# Substitutions in a nanobody against an RNA-binding S4 domain-containing protein

The target is an RNA-binding S4 domain-containing protein from Betaproteobacteria.

Target sequence: MSADADRIRLDKWLWAARFFKTRSLASQAIDLGRIRIEGERIKPAREARVGDLLDVQVGDQRLQVVIRALSTQRGPASVARELYLETAESIARRKRRNEQRAAEPVQSIKGRPTKRDRRELGKIFRG

Starting nanobody, numbered sequentially rather than by an antibody scheme: QVQLQESGGGLVQAGGSLRLSCAASGNISSFLRMGWYRQAPGKEREFVAAILRSGETYYADSVKGRFTISRDNAKNTVYLQMNSLKPEDTAVYYCASGSRRYWGQGTQVTVSS

The predicted pose of the binder on its target:
């Protein structure tokens, strides 16, 4: 919407899209190699562009999204979901993982994400 | 290195159709995505459509339902079928790959009212 939306750093876009709670956390994820564009590691100054294919690692989840729109502002979850489209491959991967976890015995599963963690990711993916 | 060459542009009446082609000198199946972009006079280049290696396609809201991106790996070519063309689709259309590292020279599309 604003003129700033044409040239926005990827760390700010990741924060605006609600993948990370703060811009600093998004920048840190970039530095750690948890964010890739078209499979390639990026520098923190890389700008977000509509049409970019992103790999985003959040916790033990890995998402692949196409940037649909740019924003300099962090709105509610419904607005944030409009900034990207998750690829069908990414959705299928999450579905298979959920099916595998549902088939596992509860006693043998250690270190599973808490309900809090799943709720945060659910806000990102549900739309 | 990869060289991209667009073709198929031209002058067309509103409501008409055109099919653009993007021939590549390199192996397009090695890129995670290929895309079409366009630039109208005095404006920035904007995203039009993309096709992923998986075959999944994505479109700008302004062209969704009217344009179709596809590819033929045997011919090493990406296509953009443009239907129901509008005067606002007038632009130079570019094919791009490799995180927009490789661009073609562009092909002019002009839609008259």
């Amino acid at each position: 919407m604003s003129a700033d939306a044409d040239r926005i750093r990827l760390d700010k876009w990741l924060w605006a899209a609600r993948f990370f709670k703060t811009r600093s956390l998004a920048s840190q994820a970039i530095d750690l190699g948890r964010i890739r564009i078209e499979g390639e590691r990026i520098k923190p100054a890389r700008e977000a562009r509509v049409g970019d294919l992103l790999d985003v690692q959040v916790g033990d989840q890995r998402l692949q999204v196409v940037i649909r729109a740019l924003s300099t502002q962090r709105g509610p979850a419904s607005v944030a979901r409009e900034l990207y489209l998750e690829t069908a491959e990414s959705i299928a991967r999450r579905k298979r993982r959920n099916e595998q976890r549902a088939a596992e015995p509860v006693q043998s599963i250690k270190g599973r994400p808490t309900k809090r963690d799943r709720r945060e990711l659910g806000k990102i993916f549900r739309g | 290195q990869v060289q991209l060459q667009e073709s198929g542009g031209g002058l067309v009446q509103a409501g008409g159709s055109l099919r653009l082609s993007c021939a590549a000198s390199g192996n397009i199946s090695s890129f995670l995505r290929m895309g079409w972009y366009r630039q109208a006079p005095g404006k920035e280049r904007e995203f039009v459509a993309a096709i992923l290696r998986s075959g999944e396609t994505y479109y700008a809201d302004s062209v969704k339902g009217r344009f179709t991106i596809s590819r033929d790996n045997a011919k090493n070519t990406v296509y953009l079928q443009m239907n129901s063309l509008k005067p606002e689709d007038t632009a130079v259309y570019y094919c791009a790959s490799g995180s927009r590292r490789y661009w073609g020279q562009g092909t002019q599309v002009t839609v008259s009212s």

All structures and outcomes described here are computed predictions, plausible but untested by experiment.

## Tyr58Asn

The binder's Tyr58, in CDR2, lies against target Val66, Leu85 and Thr87. As a result of Tyr58Asn, much of the predicted affinity is lost, and the starting design remains the template. The mutant has no reliable placement on the target, probably because a small polar amide cannot cover this largely nonpolar patch.

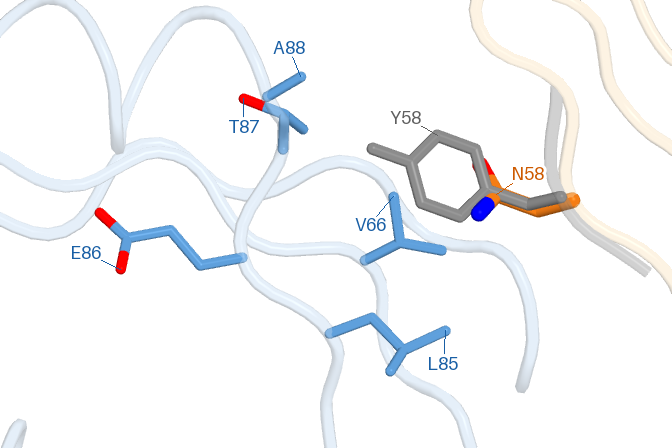
Tyr58Asn, with the old side chain gray, the new one orange, and target residues including Val66, Leu85 and Thr87 blue. Dashes in these pictures mark polar contacts in a single prediction; the discussion ignores those that don't recur across predictions.

## Ser99Gly + Arg101Lys

In CDR3, Ser99 hydrogen-bonds through its backbone to target Glu38, and Arg101 forms a salt bridge with target Glu40. Computationally, the binder carrying Ser99Gly + Arg101Lys binds more favorably than the template, and replaces it. Gly99 keeps the backbone bond, while Lys101 finds no lasting partner. Giving up a salt bridge hardly explains a gain, and neither substitution can be credited alone.

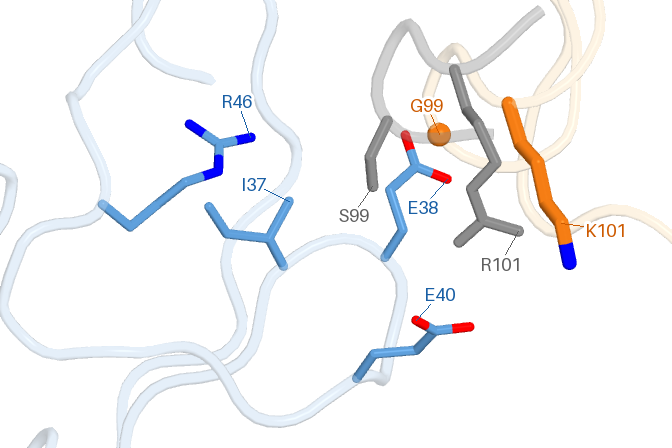
Ser99Gly + Arg101Lys beside target Ile37, Glu38, Glu40 and Arg46.

## Ser54Asn + Tyr58Leu

Ser54 has no persistent contact with the target, whereas Tyr58 covers the patch around target Val66. The predicted outcome of Ser54Asn + Tyr58Leu is a large loss of binding. No dependable complex emerges. Leucine may be a poor stand-in for a flat ring, although Asn54 could share the blame.

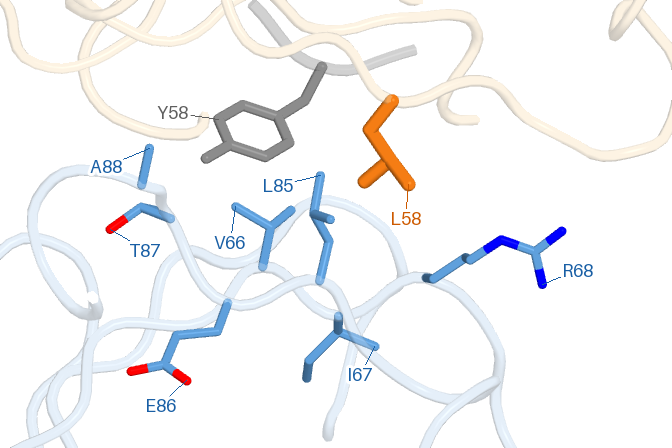
Tyr58Leu near target Val66, Leu85 and Thr87.

## Arg33Asp

Arg33, in CDR1, rests on target Glu38 and Leu53, pairs with the Glu38 carboxylate and hydrogen-bonds to the backbone of target Gly51. For the Arg33Asp mutant, modelled binding is far weaker than the template's. Its placement is uncertain, as one might expect when a negative charge is set opposite a glutamate.

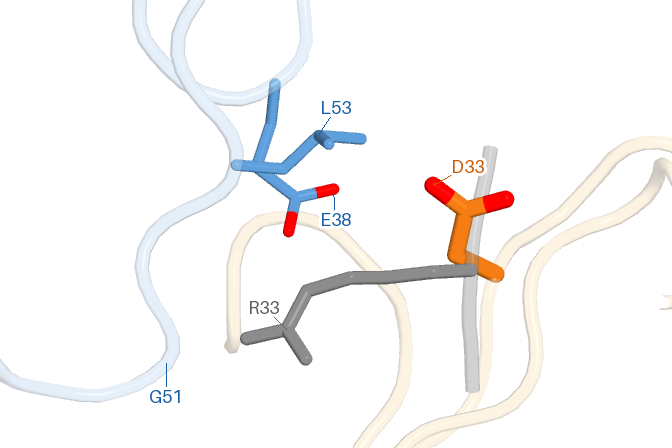
Arg33Asp, laid onto the template's pose, with target Glu38, Gly51 and Leu53.

## Tyr58Met

Here methionine replaces the binder ring that sits on target Val66, Leu85 and Thr87. When Tyr58Met is introduced into the template, predicted binding is greatly weakened, and no well-defined pose remains. Hydrophobic character alone seems insufficient: a flexible chain lacks the broad, rigid face of a ring.

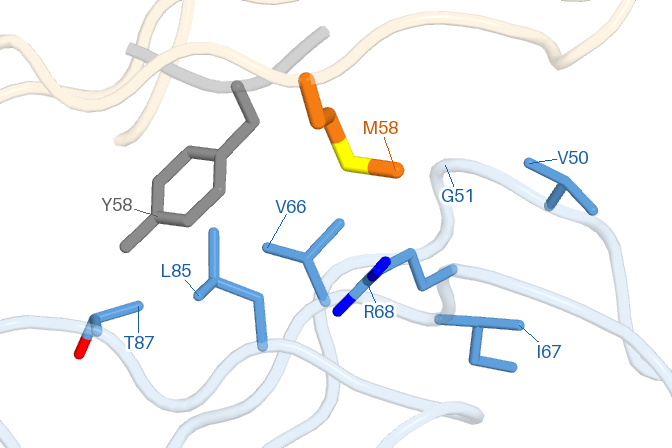
Tyr58Met among target residues including Val66, Leu85 and Thr87.

## Ser54Asp + Gly99Thr

Ser54 has no regular partner on the target, and Gly99 bonds to target Glu38 through its backbone. If Ser54Asp + Gly99Thr is made, the binder is expected to bind far worse. There is no trustworthy pose to inspect. An added acid may be unwelcome at a site rich in glutamates, or branched threonine may strain CDR3.

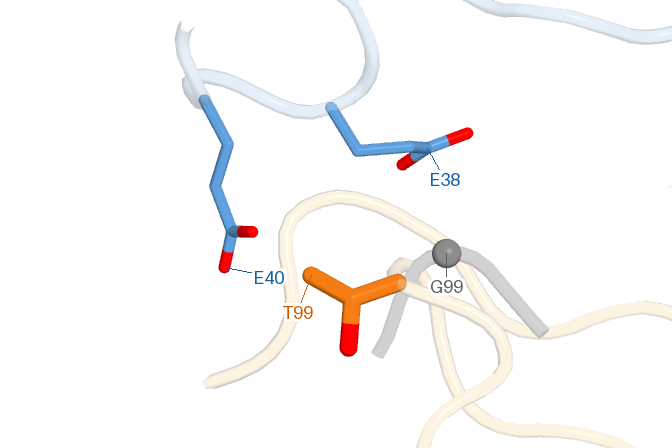
Gly99Thr beside target Glu38 and Glu40.

## Arg33Tyr + Leu52Tyr

Arg33 engages target Glu38, Gly51 and Leu53, while the binder's Leu52 leans on target Leu53 and Thr87. As a result of Arg33Tyr + Leu52Tyr, computed affinity falls sharply. The mutant cannot be placed with confidence. Tyrosine cannot supply the salt bridge, and the added rings may crowd each other around target Leu53.

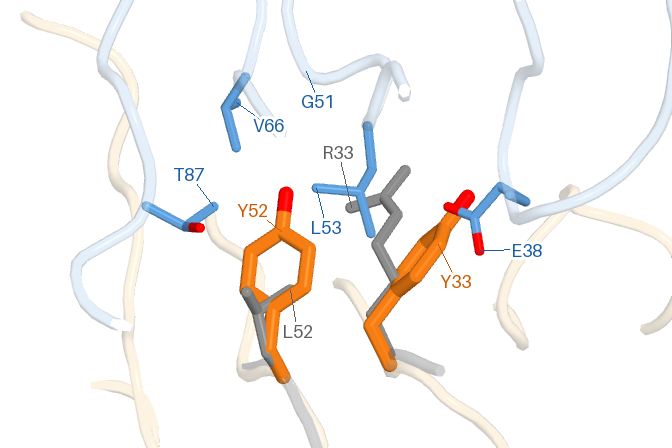
Arg33Tyr + Leu52Tyr, laid onto the template's pose, with target Glu38, Leu53 and Thr87.

## Gly99Gln

Gly99 offers only its backbone hydrogen bond to target Glu38. Computationally, the binder carrying Gly99Gln binds comparably to the template, so glycine stays. Glutamine preserves that bond, lies against Glu38 and adds a hydrogen bond to target Glu40. These contacts may only just repay the cost of ordering and desolvating a flexible polar side chain.

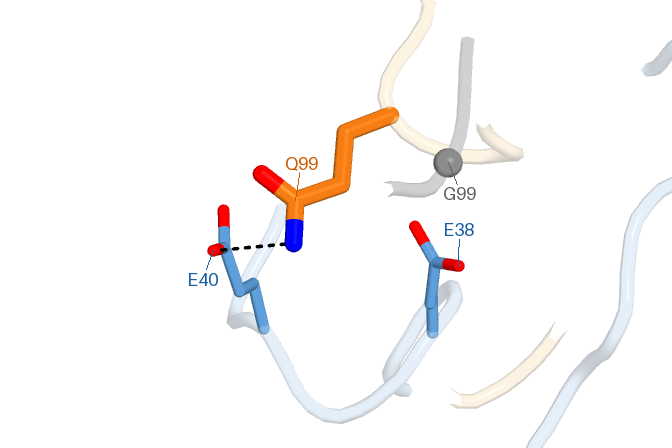
Gly99Gln with target Glu38 and Glu40.

## Arg33Phe + Arg100Lys

Arg33 holds target Glu38 and the Gly51 backbone, and the binder's Arg100 lies against the like-charged target Arg49. The predicted outcome of Arg33Phe + Arg100Lys is a severe loss of binding, with no credible pose. Stripping charge and hydrogen bonding from position 33 is the likelier cause, though the milder change at 100 is not tested separately.

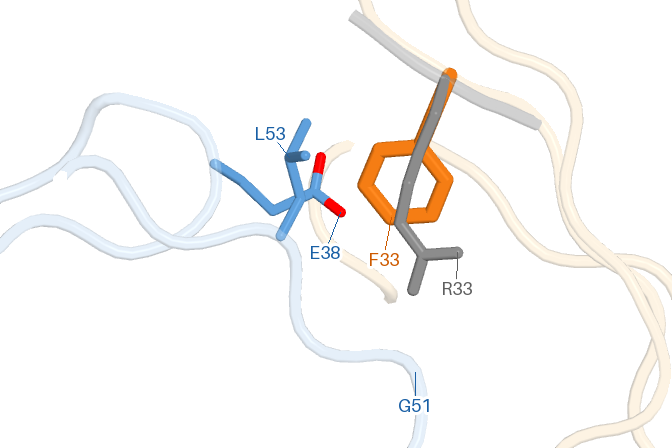
Arg33Phe, superposed on the template's pose, with target Glu38, Gly51 and Leu53.

## Ser54Tyr + Glu56Met

Ser54 makes no sustained contact, but Glu56 sits against target Thr87 and Ala88 and hydrogen-bonds to the Ala88 backbone. For the Ser54Tyr + Glu56Met mutant, modelled binding is much weaker than the template's. The geometry is unresolved. Methionine would give up the carboxylate that probably accepts that bond, and a bulky Tyr54 may cause trouble of its own.

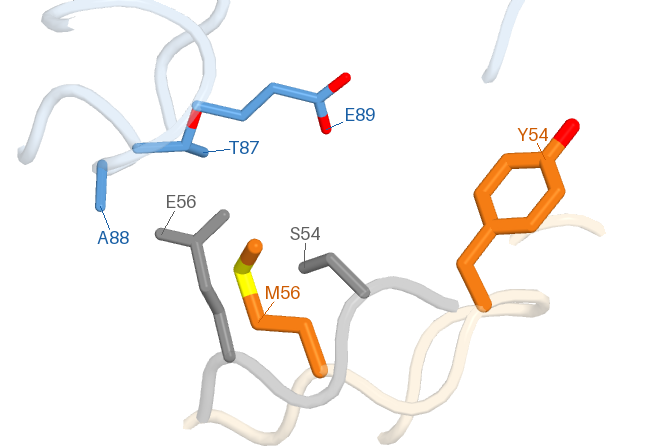
Ser54Tyr + Glu56Met near target Thr87, Ala88 and Glu89.

## Glu56Thr + Tyr58Gln + Gly98Tyr

Glu56 and Tyr58 together span target Val66, Leu85, Thr87 and Ala88, while Gly98 only grazes target Glu38. When all three substitutions enter the template, predicted binding is drastically weakened. No convincing complex forms. Losing the ring at 58 could suffice, judging by the single substitutions there, so we learn little about 56 or 98.

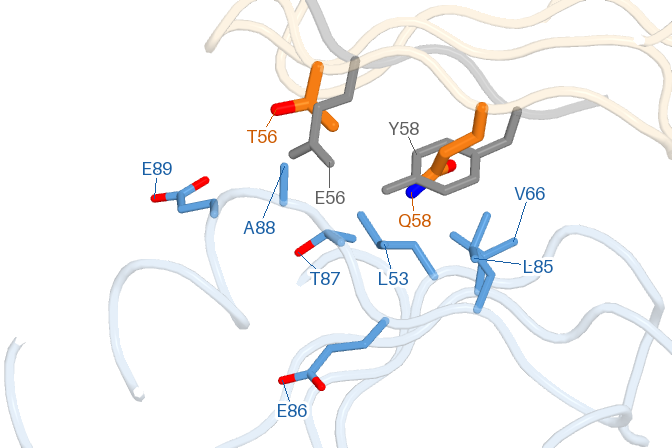
Glu56Thr + Tyr58Gln with target Val66, Leu85, Thr87 and Ala88.

## Arg33Asn

Arg33 combines a salt bridge to target Glu38 with a bond to the target's Gly51 backbone. If Arg33Asn is made, the binder is expected to bind worse. Asparagine still touches target Glu38 and Leu53 and hydrogen-bonds to Glu38, but the salt bridge and backbone bond disappear, suggesting that charge and reach matter.

Elsewhere, binder Leu32 leaves target Glu38, and binder Asp61 loses its salt bridge to target Arg68. A new one between binder Arg100 and target Asp52 apparently does not compensate.

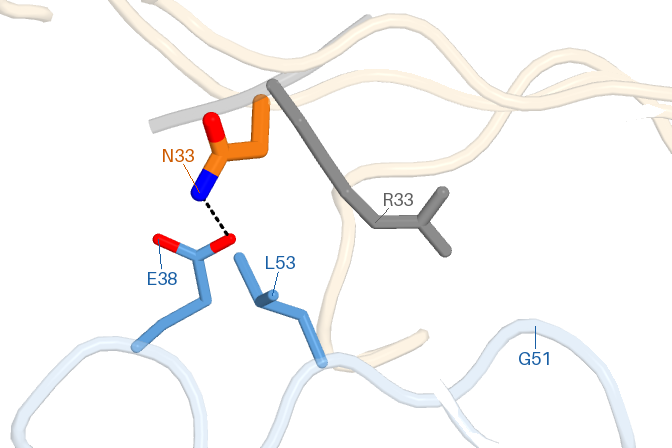
Arg33Asn beside target Glu38, Gly51 and Leu53.

## Tyr58Thr + Gly98Leu

Tyr58 covers target Val66, Leu85 and Thr87, and Gly98 just brushes target Glu38. As a result of Tyr58Thr + Gly98Leu, predicted affinity drops steeply, leaving no reliable pose. Threonine is probably too small to replace the ring, though added bulk at 98 may contribute.

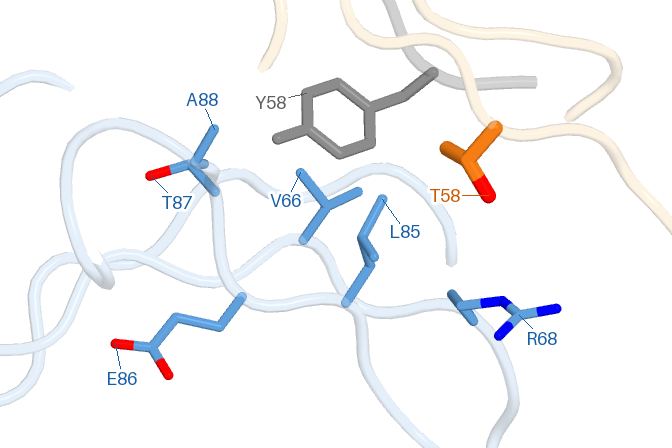
Tyr58Thr near target Val66, Leu85 and Thr87.

## Arg33Lys

Lysine replaces the binder arginine that contacts target Glu38, Gly51 and Leu53. Computationally, the binder carrying Arg33Lys binds far more favorably than the template, and becomes the new template.

Lysine reproduces the packing, the Glu38 salt bridge and the Gly51 backbone bond, so the contacts alone do not explain the gain. Perhaps its compact ammonium group fits between carboxylate and backbone more comfortably than a broad guanidinium does.

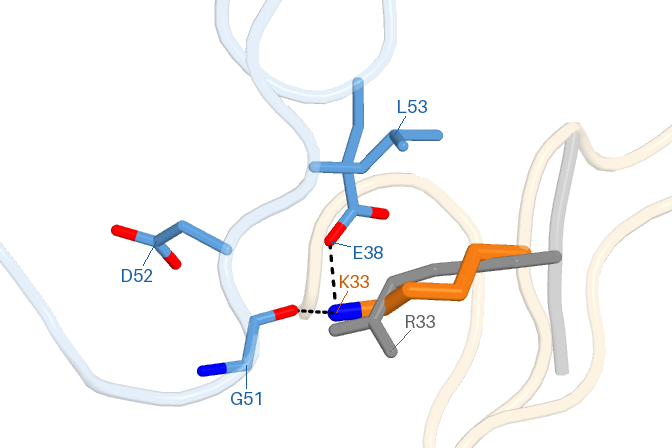
Arg33Lys with target Glu38, Gly51, Asp52 and Leu53.

## Leu32Ile + Tyr58Phe + Arg100Glu

Leu32 touches target Glu38, Tyr58 lies on target Val66, Leu85 and Thr87, and Arg100 sits near the positive charge of target Arg49. The predicted outcome of Leu32Ile + Tyr58Phe + Arg100Glu is improved binding, and all three pass into the template.

Ile32 and Phe58 keep their predecessors' contacts, so the tyrosine hydroxyl appears dispensable. Glu100 turns a repulsion into a salt bridge with target Arg49, although it also lies near the target's negative Asp52. That charge reversal is an attractive explanation, but no mutant isolates it.

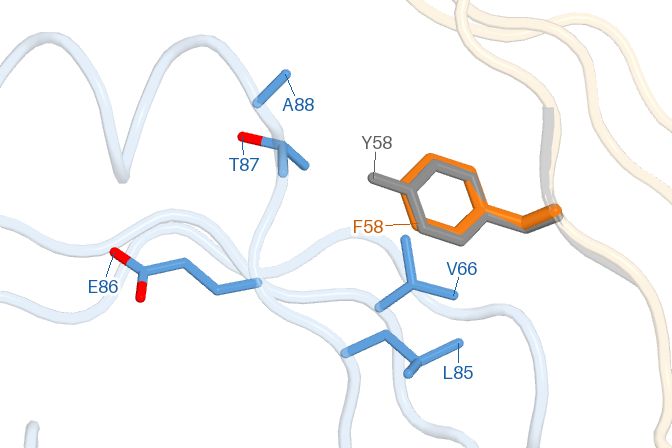
Tyr58Phe with target Val66, Leu85 and Thr87.

## Gly98Asn

Gly98 makes only glancing contact with target Glu38. For the Gly98Asn mutant, modelled binding is on par with the template's, and glycine is retained. Asparagine likewise scarcely reaches Glu38, suggesting room for a modest side chain but little for it to do.

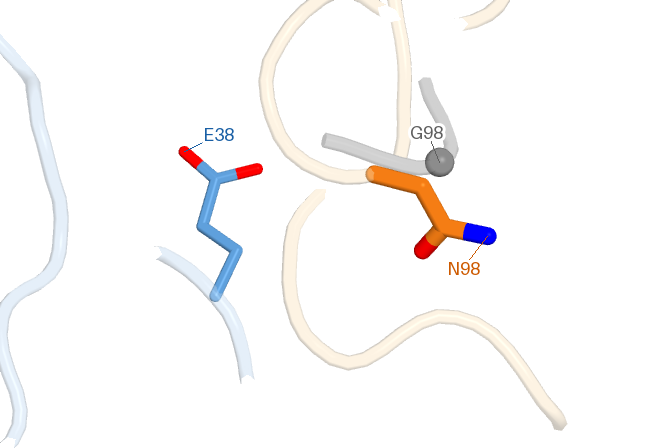
Gly98Asn beside target Glu38.

## Ile32Tyr + Phe58Met

Ile32 rests on target Glu38, and Phe58 on target Val66, Leu85 and Thr87. When Ile32Tyr + Phe58Met is introduced into the template, predicted binding is greatly weakened. Tyr32 extends its contacts to target Gly39 and Leu53, but Met58 keeps only Val66. Uncovering Leu85 and Thr87 is the likely cost, consistent with Tyr58Met, though Tyr32 cannot be cleared.

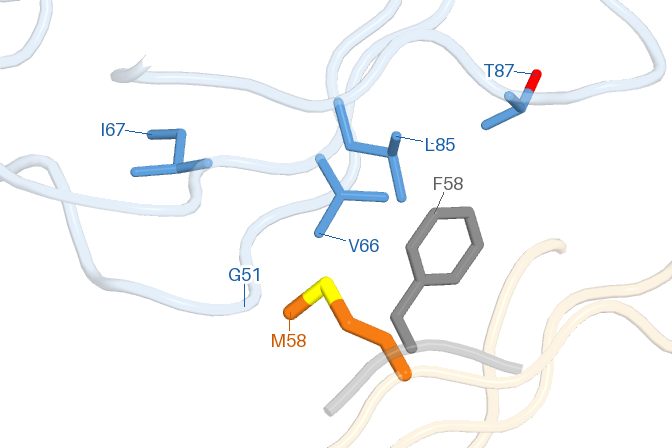
Phe58Met near target Val66, Leu85 and Thr87.

## Gly99Arg

Gly99 meets target Glu38 through a main-chain hydrogen bond. If Gly99Arg is made, the binder is expected to bind about equally well, and the template stands. Arginine keeps the bond, lies along target Ile37, Glu38 and Glu40, and forms a salt bridge with Glu40. Meanwhile binder Glu100 loses its bridge to target Arg49, so the changes may cancel.

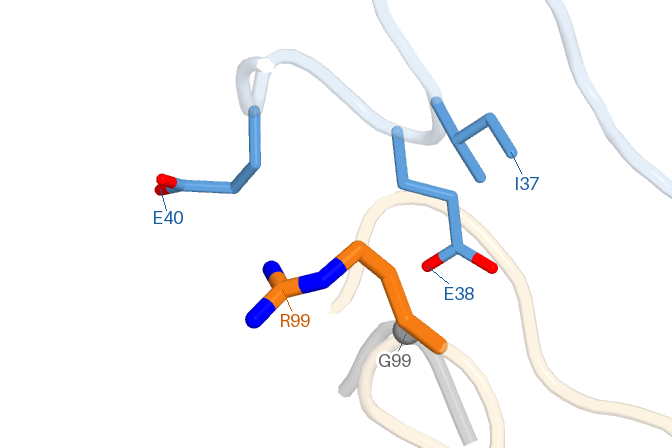
Gly99Arg with target Ile37, Glu38 and Glu40.

## Gly99Ser

This substitution restores the starting serine where the binder's backbone bonds to target Glu38. As a result of Gly99Ser, predicted affinity is neither gained nor lost, and glycine stays. Serine retains that bond and adds one to the backbone of target Ile37. The result hints that Arg101Lys drove the gain from Ser99Gly + Arg101Lys, though the template has since changed.

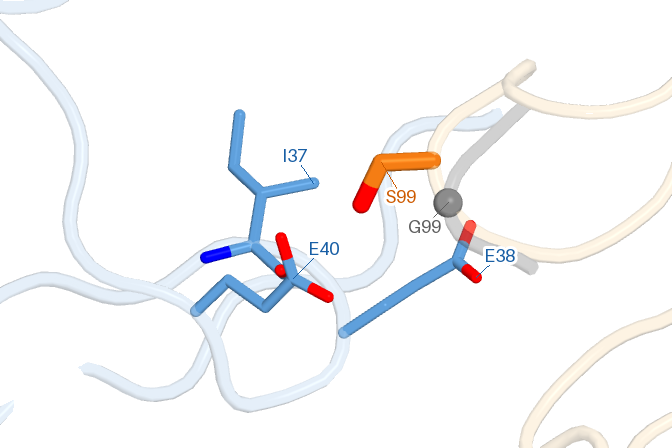
Gly99Ser beside target Ile37, Glu38 and Glu40.

## Leu32Ile + Arg33Lys + Tyr58Phe + Ser99Gly + Arg100Glu + Arg101Lys

The best design carries these six substitutions. It is predicted to bind far better than the starting nanobody, with a confidently modelled interface.

Final sequence: QVQLQESGGGLVQAGGSLRLSCAASGNISSFIKMGWYRQAPGKEREFVAAILRSGETFYADSVKGRFTISRDNAKNTVYLQMNSLKPEDTAVYYCASGGEKYWGQGTQVTVSS

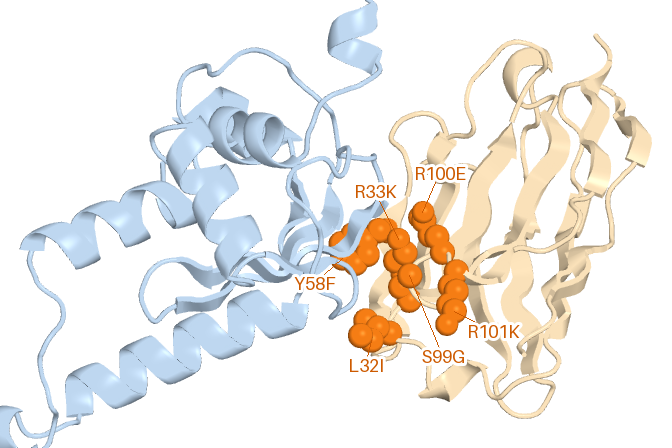
The final complex, with the target pale blue, the binder pale orange and side chains that differ from the start as orange spheres.

## What this target wants from a binder

The predictions favor two anchors on the binder. Position 33 wants a long, positive side chain, best of all lysine, that reaches both target Glu38 and the Gly51 backbone. Position 58 wants an aromatic ring, phenylalanine or tyrosine, across target Val66, Leu85 and Thr87.

Around these, the favored design sets Ile32 on target Glu38, Leu52 on target Leu53, Glu56 at the backbone of target Ala88 and Glu100 opposite target Arg49, though none of these positions is varied alone. The unaltered framework also takes part: Phe47 lies on target Val50 and Gly51, while Glu44 and Asp61 pair with target Arg7 and Arg68, respectively. Binder position 99 seems to need only its backbone, since glycine, serine, glutamine and arginine fare alike despite their different contacts.

Changes at binder position 54 deserve caution, as each fares badly, though always alongside another substitution. Above all, the predictions argue against a neutral or acidic residue at 33, and against trading the ring at 58 for a polar or aliphatic side chain.